# Minibinder edits against ribosomal protein L29

Target, 50S ribosomal protein L29 from Rhizobiaceae (possibly one domain of it): MTEADLLREEIAELDAQIFRLKGSMNKGDNGVKLSKLAIITRLRDRCQRSLKALDRRNQEGAAA

Starting binder, 83 residues: ELTAIQVIKLIDNSSVSYKSLSQYIKRNGDEEMIRRIIKFISLFIDEIEKFLKENKIDKKEKKKLKKLLKRLKKVKKLLKKKK

This is the structural model for those sequences.
Amino acid sequence: MTEADLLREEIAELDAQIFRLKGSMNKGDNGVKLSKLAIITRLRDRCQRSLKALDRRNQEGAAA
Amino acid sequence: ELTAIQVIKLIDNSSVSYKSLSQYIKRNGDEEMIRRIIKFISLFIDEIEKFLKENKIDKKEKKKLKKLLKRLKKVKKLLKKKK
């Protein structure tokens, strides 16, 4: 499995957790869930930036 | 199969024994998977620490995040041991 494939899987899992956190925010205690949502979103964005850097290198090699 | 995110979700659950979880990961994960889990735990620790530093949050929320941070660090330490 390539590093890019691993990053895509990690991003997909992080997106799933973001949707689960958003869906679990009801009338109960949402305090720490909002903080976790922000933290996980930043981590997902980190992974996405790494993937874009890898994809940019691959596209430059293939396309010019 | 265990993913790094599933492990983090279990660590976040305060009712889960981190010692039992670490032993389960070592028994059932190969070395590559364990390294990926440790890497992702380290990234999550880093982001939590940054969030605590950059944001002004309630004492209650801060306590909960610090507890999560301690649990993540303990699991990381246990996974880095060869046994």
């Amino acid at each position: 499995m390539t590093e890019a494939d691993l990053l895509r899987e990690e991003i997909a899992e992080l997106d799933a957790q973001i949707f689960r956190l958003k869906g679990s925010m009801n009338k109960g205690d949402n305090g720490v869930k909002l903080s976790k949502l922000a933290i996980i979103t930043r981590l997902r964005d980190r992974c996405q930036r790494s993937l874009k850097a890898l994809d940019r290198r691959n596209q430059e090699g293939a396309a010019a | 199969e265990l993913t790094a995110i599933q492990v983090i979700k279990l660590i976040d659950n305060s009712s889960v024994s981190y010692k039992s979880l670490s032993q389960y990961i070592k028994r059932n994960g190969d070395e590559e998977m364990i390294r990926r889990i440790i890497k992702f735990i380290s990234l999550f620790i880093d982001e939590i620490e940054k969030f605590l530093k950059e944001n002004k949050i309630d004492k209650k929320e801060k306590k909960k995040l610090k507890k999560l941070l301690k649990r993540l660090k303990k699991v990381k330490k246990l996974l880095k041991k060869k046994k």

The site is largely helical. Target L14, I39, I40 and L43 offer nonpolar surface, bordered by acidic E10 and E13 and basic K36, R42 and R46. The binder meets it with helices 1, 3 and 4.

All structures and binding outcomes here are predictions from modeled interfaces, not measurements. Each step edits the baseline, the best design so far. Edited positions always belong to the binder.

## N55→D

Loop residue N55 only grazes target R42. The calculation is essentially indifferent to the edit. D55 holds no steady contact, so its charge apparently goes unused.

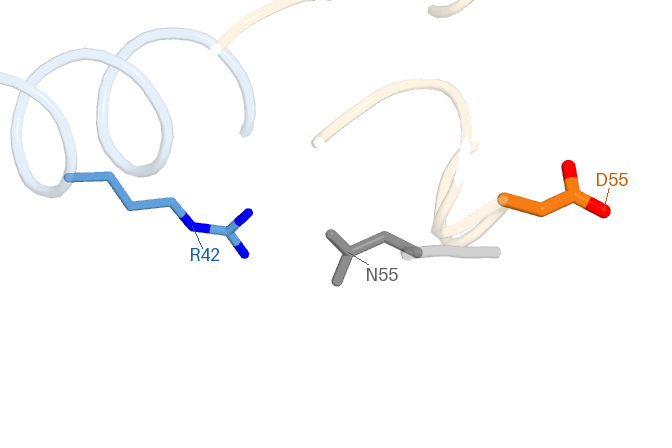
N55→D near target R42, with the old side chain gray, the new one orange and target residues blue. Each close-up shows one of several predicted models, with close polar atoms joined by dashes; the discussion ignores those that don't recur across predictions.

## F40→L, F51→L, E61→D

On helix 3, F40 rests on target E10, L14 and L43, and F51 on target S35, A38 and I39. E61, on helix 4, touches target G31. The trio is strongly disfavored by the calculation, and no reliable bound arrangement emerges. Shrinking three interface side chains at once may cost too much packing.

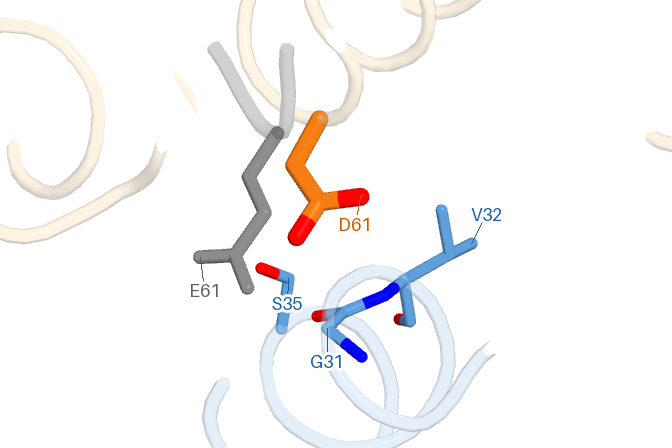
E61→D with target G31, V32 and S35.

## E32→L

E32, on helix 3, has no lasting target contact. This edit is expected to enhance affinity and becomes the baseline. L32 packs against target T2, E3 and L6, while binder R36 gains packing on target L7 and E10. Leucine probably covers nonpolar surface that glutamate, so near the acidic E3, could not.

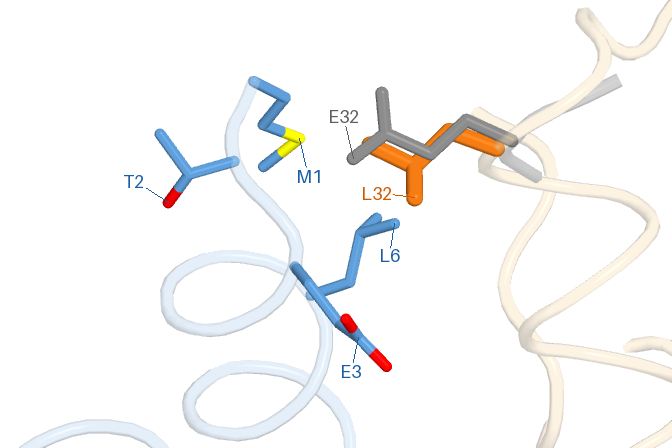
E32→L with target M1, T2, E3 and L6, the old binder laid onto the new pose.

## F51→H

F51 lies against target S35, A38 and I39. Predicted affinity hardly moves, and the baseline stays. H51 keeps the packing on S35 and I39 and hydrogen-bonds to S35, perhaps offsetting the loss of A38.

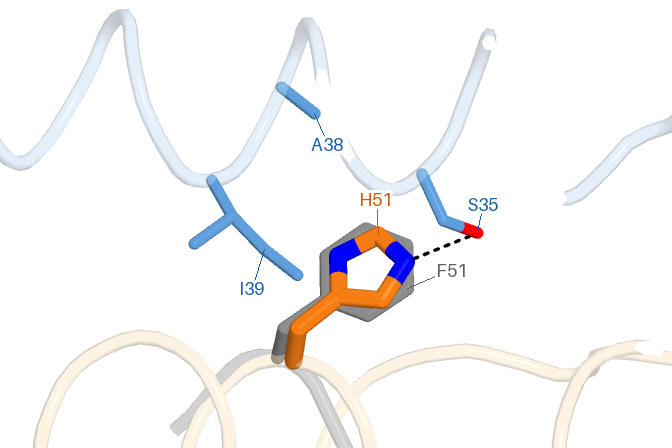
F51→H with target S35, A38 and I39.

## D12→I, I57→E

D12, on helix 1, forms a salt bridge with target K36, and loop residue I57 brushes target S35. The calculation has no real preference. I12 packs on target Q17 and makes a backbone hydrogen bond with K36, which may replace the bridge. E57 finds no steady partner.

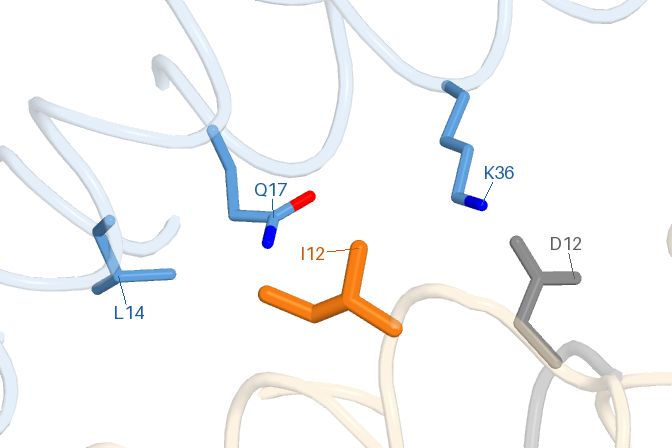
D12→I with target L14, Q17 and K36, the old binder laid onto the new pose.

## L43→M, D46→L, K64→Y

On helix 3, L43 packs on target L43 and D46 pairs with target R46. K64, on helix 4, skims target V32. Expected affinity is about the same. Binder M43 leans on R46, L46 hardly reaches it, and Y64 packs on V32. New packing may balance the lost salt bridge.

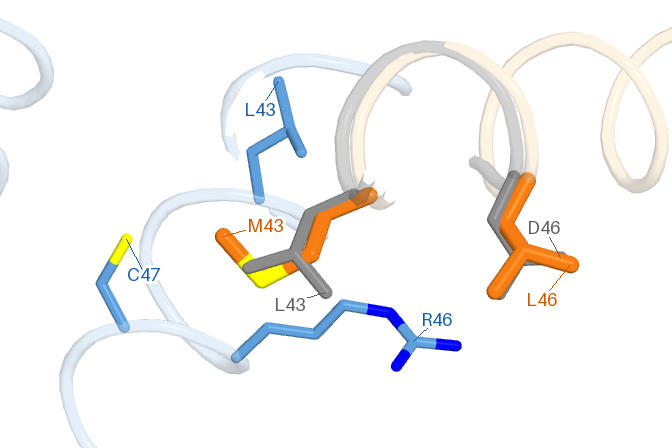
L43→M and D46→L with target L43, R46 and C47.

## E61→K

E61 packs on target G31 and V32 and hydrogen-bonds to the V32 backbone. The edit is expected to reduce affinity sharply. K61 keeps the packing and gains a salt bridge with target D29, but loses the hydrogen bond. Farther away, binder L32, R36 and F40 lose contact with target T2, E3 and L43, respectively. The lysine may shift the whole binder at a cost its bridge cannot repay.

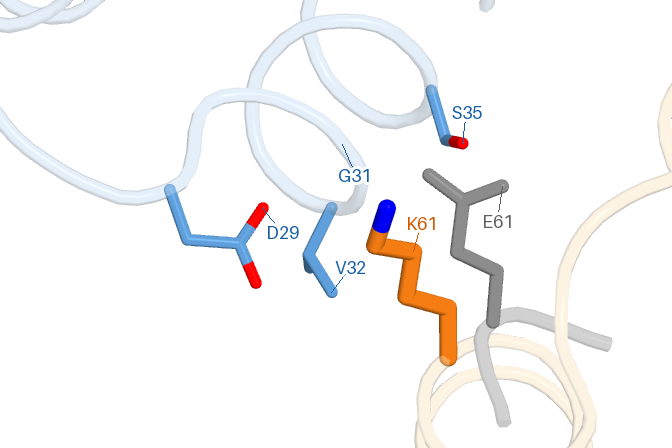
E61→K with target D29, G31, V32 and S35.

## E1→G, L43→K, E47→T

Terminal E1 sits near the like-charged target E9, and binder L43 packs on target L43. E47, on helix 3, also touches that leucine and forms salt bridges with target R42 and R46. The calculation heavily disfavors this set. G1 makes no steady contact, K43 lies against R46, and T47 packs on target I39, R42 and L43 without the bridges. Removing an acid and adding a base beside the arginines is a plausible cause.

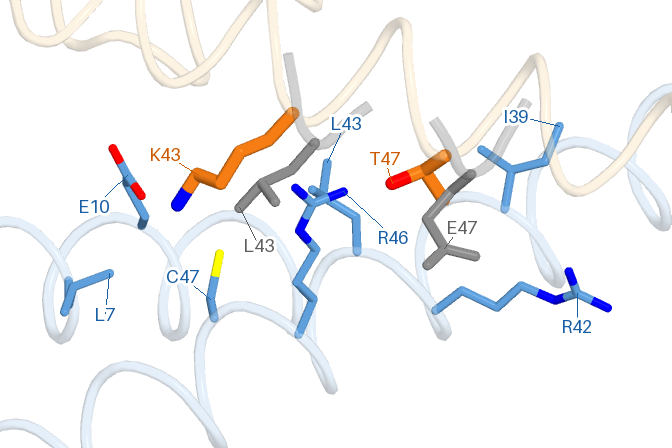
E47→T and L43→K with target I39, R42, L43 and R46 among the residues drawn.

## T3→D, L32→E

Loop residue T3 touches target E9, and L32 covers target T2, E3 and L6. A large drop in affinity is predicted, with no dependable docking. The pair undoes the earlier leucine gain and brings acids toward an acidic stretch of target, so both edits may contribute.

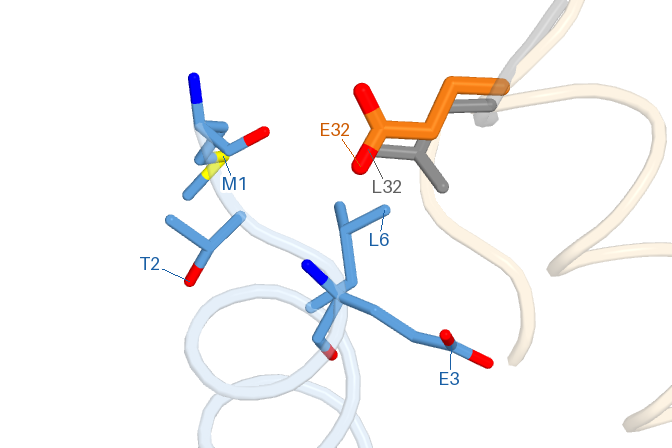
L32→E with target M1, T2, E3 and L6, the variant laid onto the earlier design's pose.

## I5→A, F51→H

I5, on helix 1, touches target E13, while F51 covers target S35, A38 and I39. The pair is favored by the calculation, and both edits carry forward. A5 packs on target E13 and L14 and makes backbone hydrogen bonds with E10 and Q17. Binder A4 makes one with E10, and H51 again bonds to S35. Since F51→H alone was neutral, the gain likely depends on alanine, whose small size may let helix 1 sit closer.

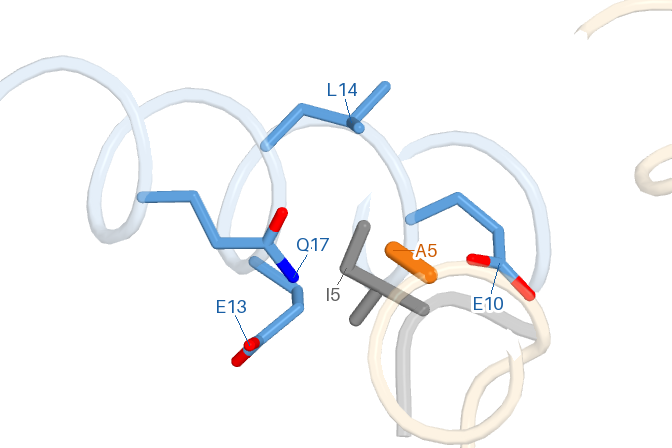
I5→A with target E10, E13, L14 and Q17.

## E1→I, D46→E, E61→F

E1 lies near target E9, D46 pairs with target R46, and E61 rests on target G31 and V32. Together the edits are expected to reduce affinity greatly. I1 grazes target M1, E46 keeps the bridge, and F61 spreads over target V32, S35 and K36. Binder D12 loses its bridge to K36, suggesting that the ring disturbs this region, though its effect is not isolated.

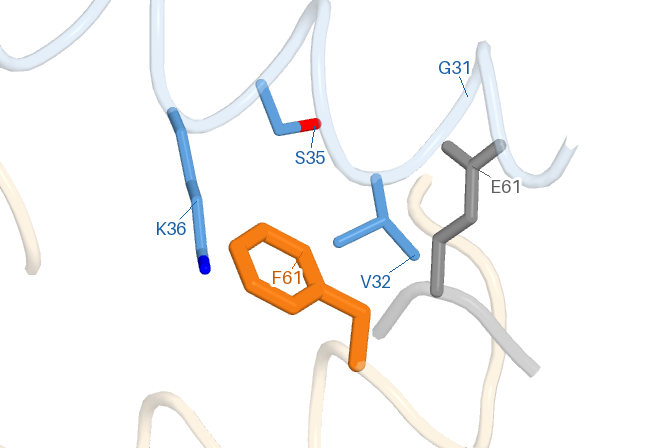
E61→F with target G31, V32, S35 and K36.

## T3→V, I57→L, E61→V

T3 packs on target E9, E10 and E13, I57 brushes target S35, and E61 touches target G31 and V32. The calculation rates the result level with the baseline, which stays. V3 loses its contacts, L57 remains marginal, and V61 keeps the packing. Position 61 appears not to require a charge.

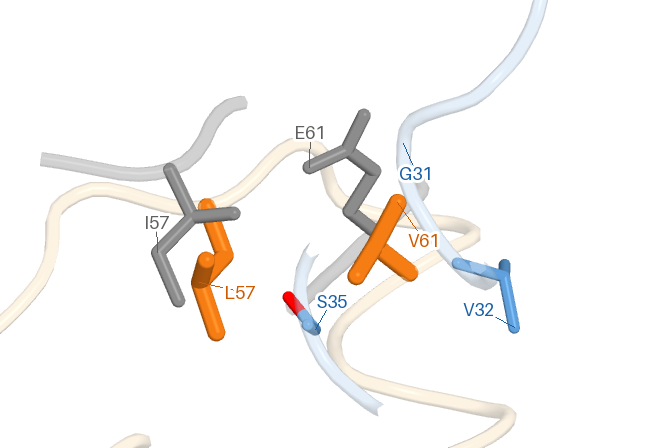
E61→V and I57→L with target G31, V32 and S35.

## Q6→K, E47→A, E54→M

Q6, on helix 1, packs on target E13. On helix 3, E47 bridges target R42 and R46, and E54 pairs with R42. This combination is strongly disfavored by the calculation. K6 still touches E13, A47 reaches only target I39, and M54 has no steady partner. Binder D46 also loses its bridge to R46. Leaving the arginines without acidic partners is the likely cost.

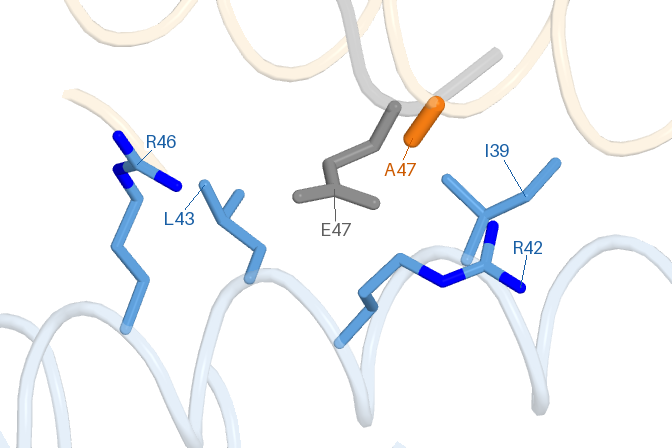
E47→A with target I39, R42, L43 and R46.

## A5→R, D46→E

A5 packs on target E13 and L14, with backbone hydrogen bonds to E10 and Q17. D46 pairs with target R46. Little change in affinity is expected, and neither edit is kept. E46 preserves its bridge, while R5 forms one with E13 that may make up for the lost hydrogen bonds.

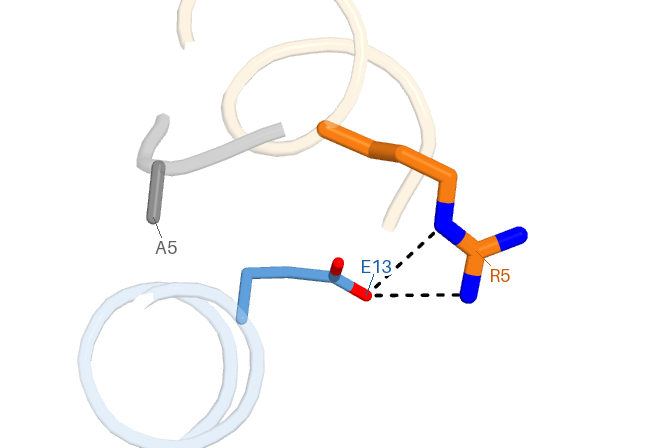
A5→R with target E13, the old binder laid onto the new pose.

## K9→V, E61→A

K9, on helix 1, touches target Q17 and sits near the like-charged R20. E61 rests on target G31 and V32. The calculation finds little difference, so the baseline holds. V9 and A61 keep the same packing, and removing the charge near R20 brings no evident benefit.

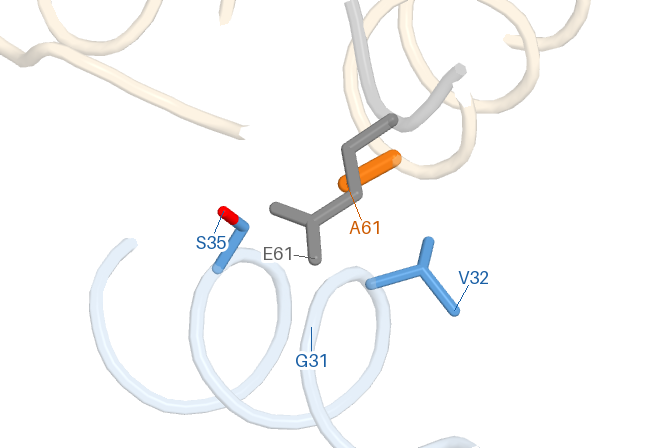
E61→A with target G31, V32 and S35.

## R36→H, F40→V, L43→M

All three sit on helix 3. R36 packs on target L6 and pairs with E10, F40 touches target E10 and C47, and binder L43 meets target L43. The set is expected to enhance affinity and becomes the baseline. H36 packs on target L6, L7 and E10 and hydrogen-bonds to E10. V40 touches target E10, L43 and C47, and M43 spans target L43 and R46. Smaller residues at 36 and 40 may let the helices nest better, but no edit can be credited individually.

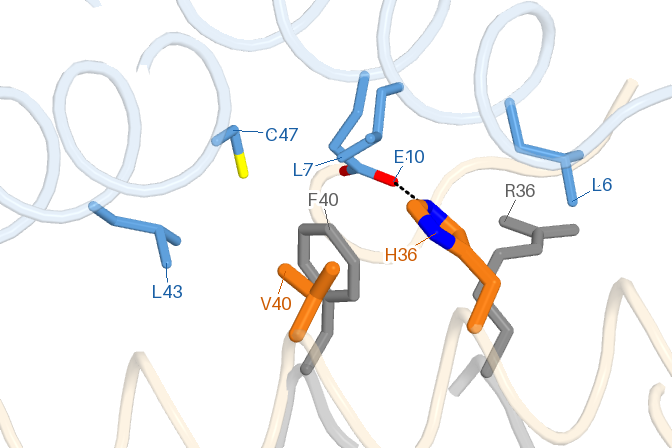
R36→H and F40→V with target L6, L7, E10, L43 and C47.

## I48→V, E61→A, L72→S

I48, on helix 3, packs on target I39. E61 touches target G31, V32 and S35, hydrogen-bonding to S35, and L72, on helix 4, has no steady target contact. The calculation favors the set, and all three are kept. V48 stays on I39, A61 touches only V32, S72 remains free of the target, and binder L65 gains packing on S35. These contacts do not readily explain the gain, and E61→A was earlier part of a neutral pair.

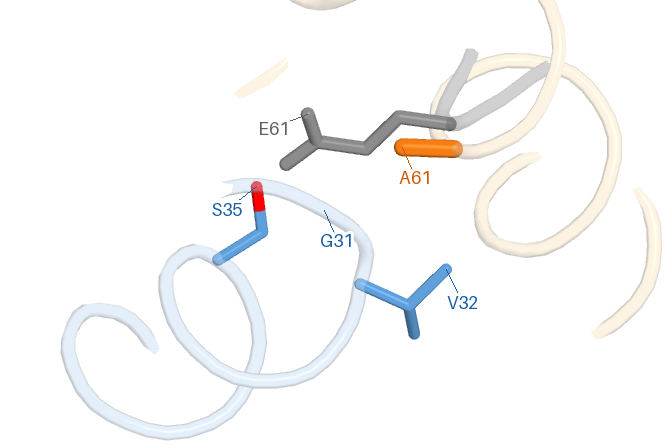
E61→A with target G31, V32 and S35.

## The resulting design

The best design overall: ELTAAQVIKLIDNSSVSYKSLSQYIKRNGDELMIRHIIKVISMFIDEVEKHLKENKIDKKAKKKLKKLLKRSKKVKKLLKKKK

It carries I5→A, E32→L, R36→H, F40→V, L43→M, I48→V, F51→H, E61→A and L72→S. Its interface is confidently modeled, and the calculation favors it by a wide margin over the start.

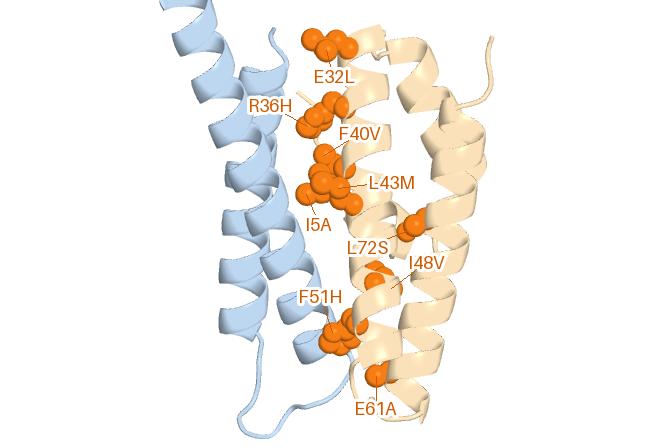
The final complex, with the target pale blue, the binder pale orange and side chains that differ from the start as orange spheres.

## What this target wants from a binder

Along helix 3, the predictions favor nonpolar side chains: leucine at 32 against target T2 and L6, and V40, M43, F44 and V48 over the surface around target I39 and L43. Histidines at 36 and 51 combine packing with hydrogen bonds to target E10 and S35. On helix 1, alanine at 5 is preferred to isoleucine, allowing backbone hydrogen bonds with target E10 and Q17, though arginine is also tolerated.

The predictions also favor an acid at 47 facing target R42 and R46. Both sets that removed it fared much worse, whereas 46 is more forgiving. At 61, near target V32, glutamate, alanine and valine are all acceptable.

The clearest thing to avoid is lysine at 61. Evidence from combined edits also argues against phenylalanine there, lysine at 43, acids at 3 and 32, and shrinking 40, 51 and 61 together to leucine, leucine and aspartate.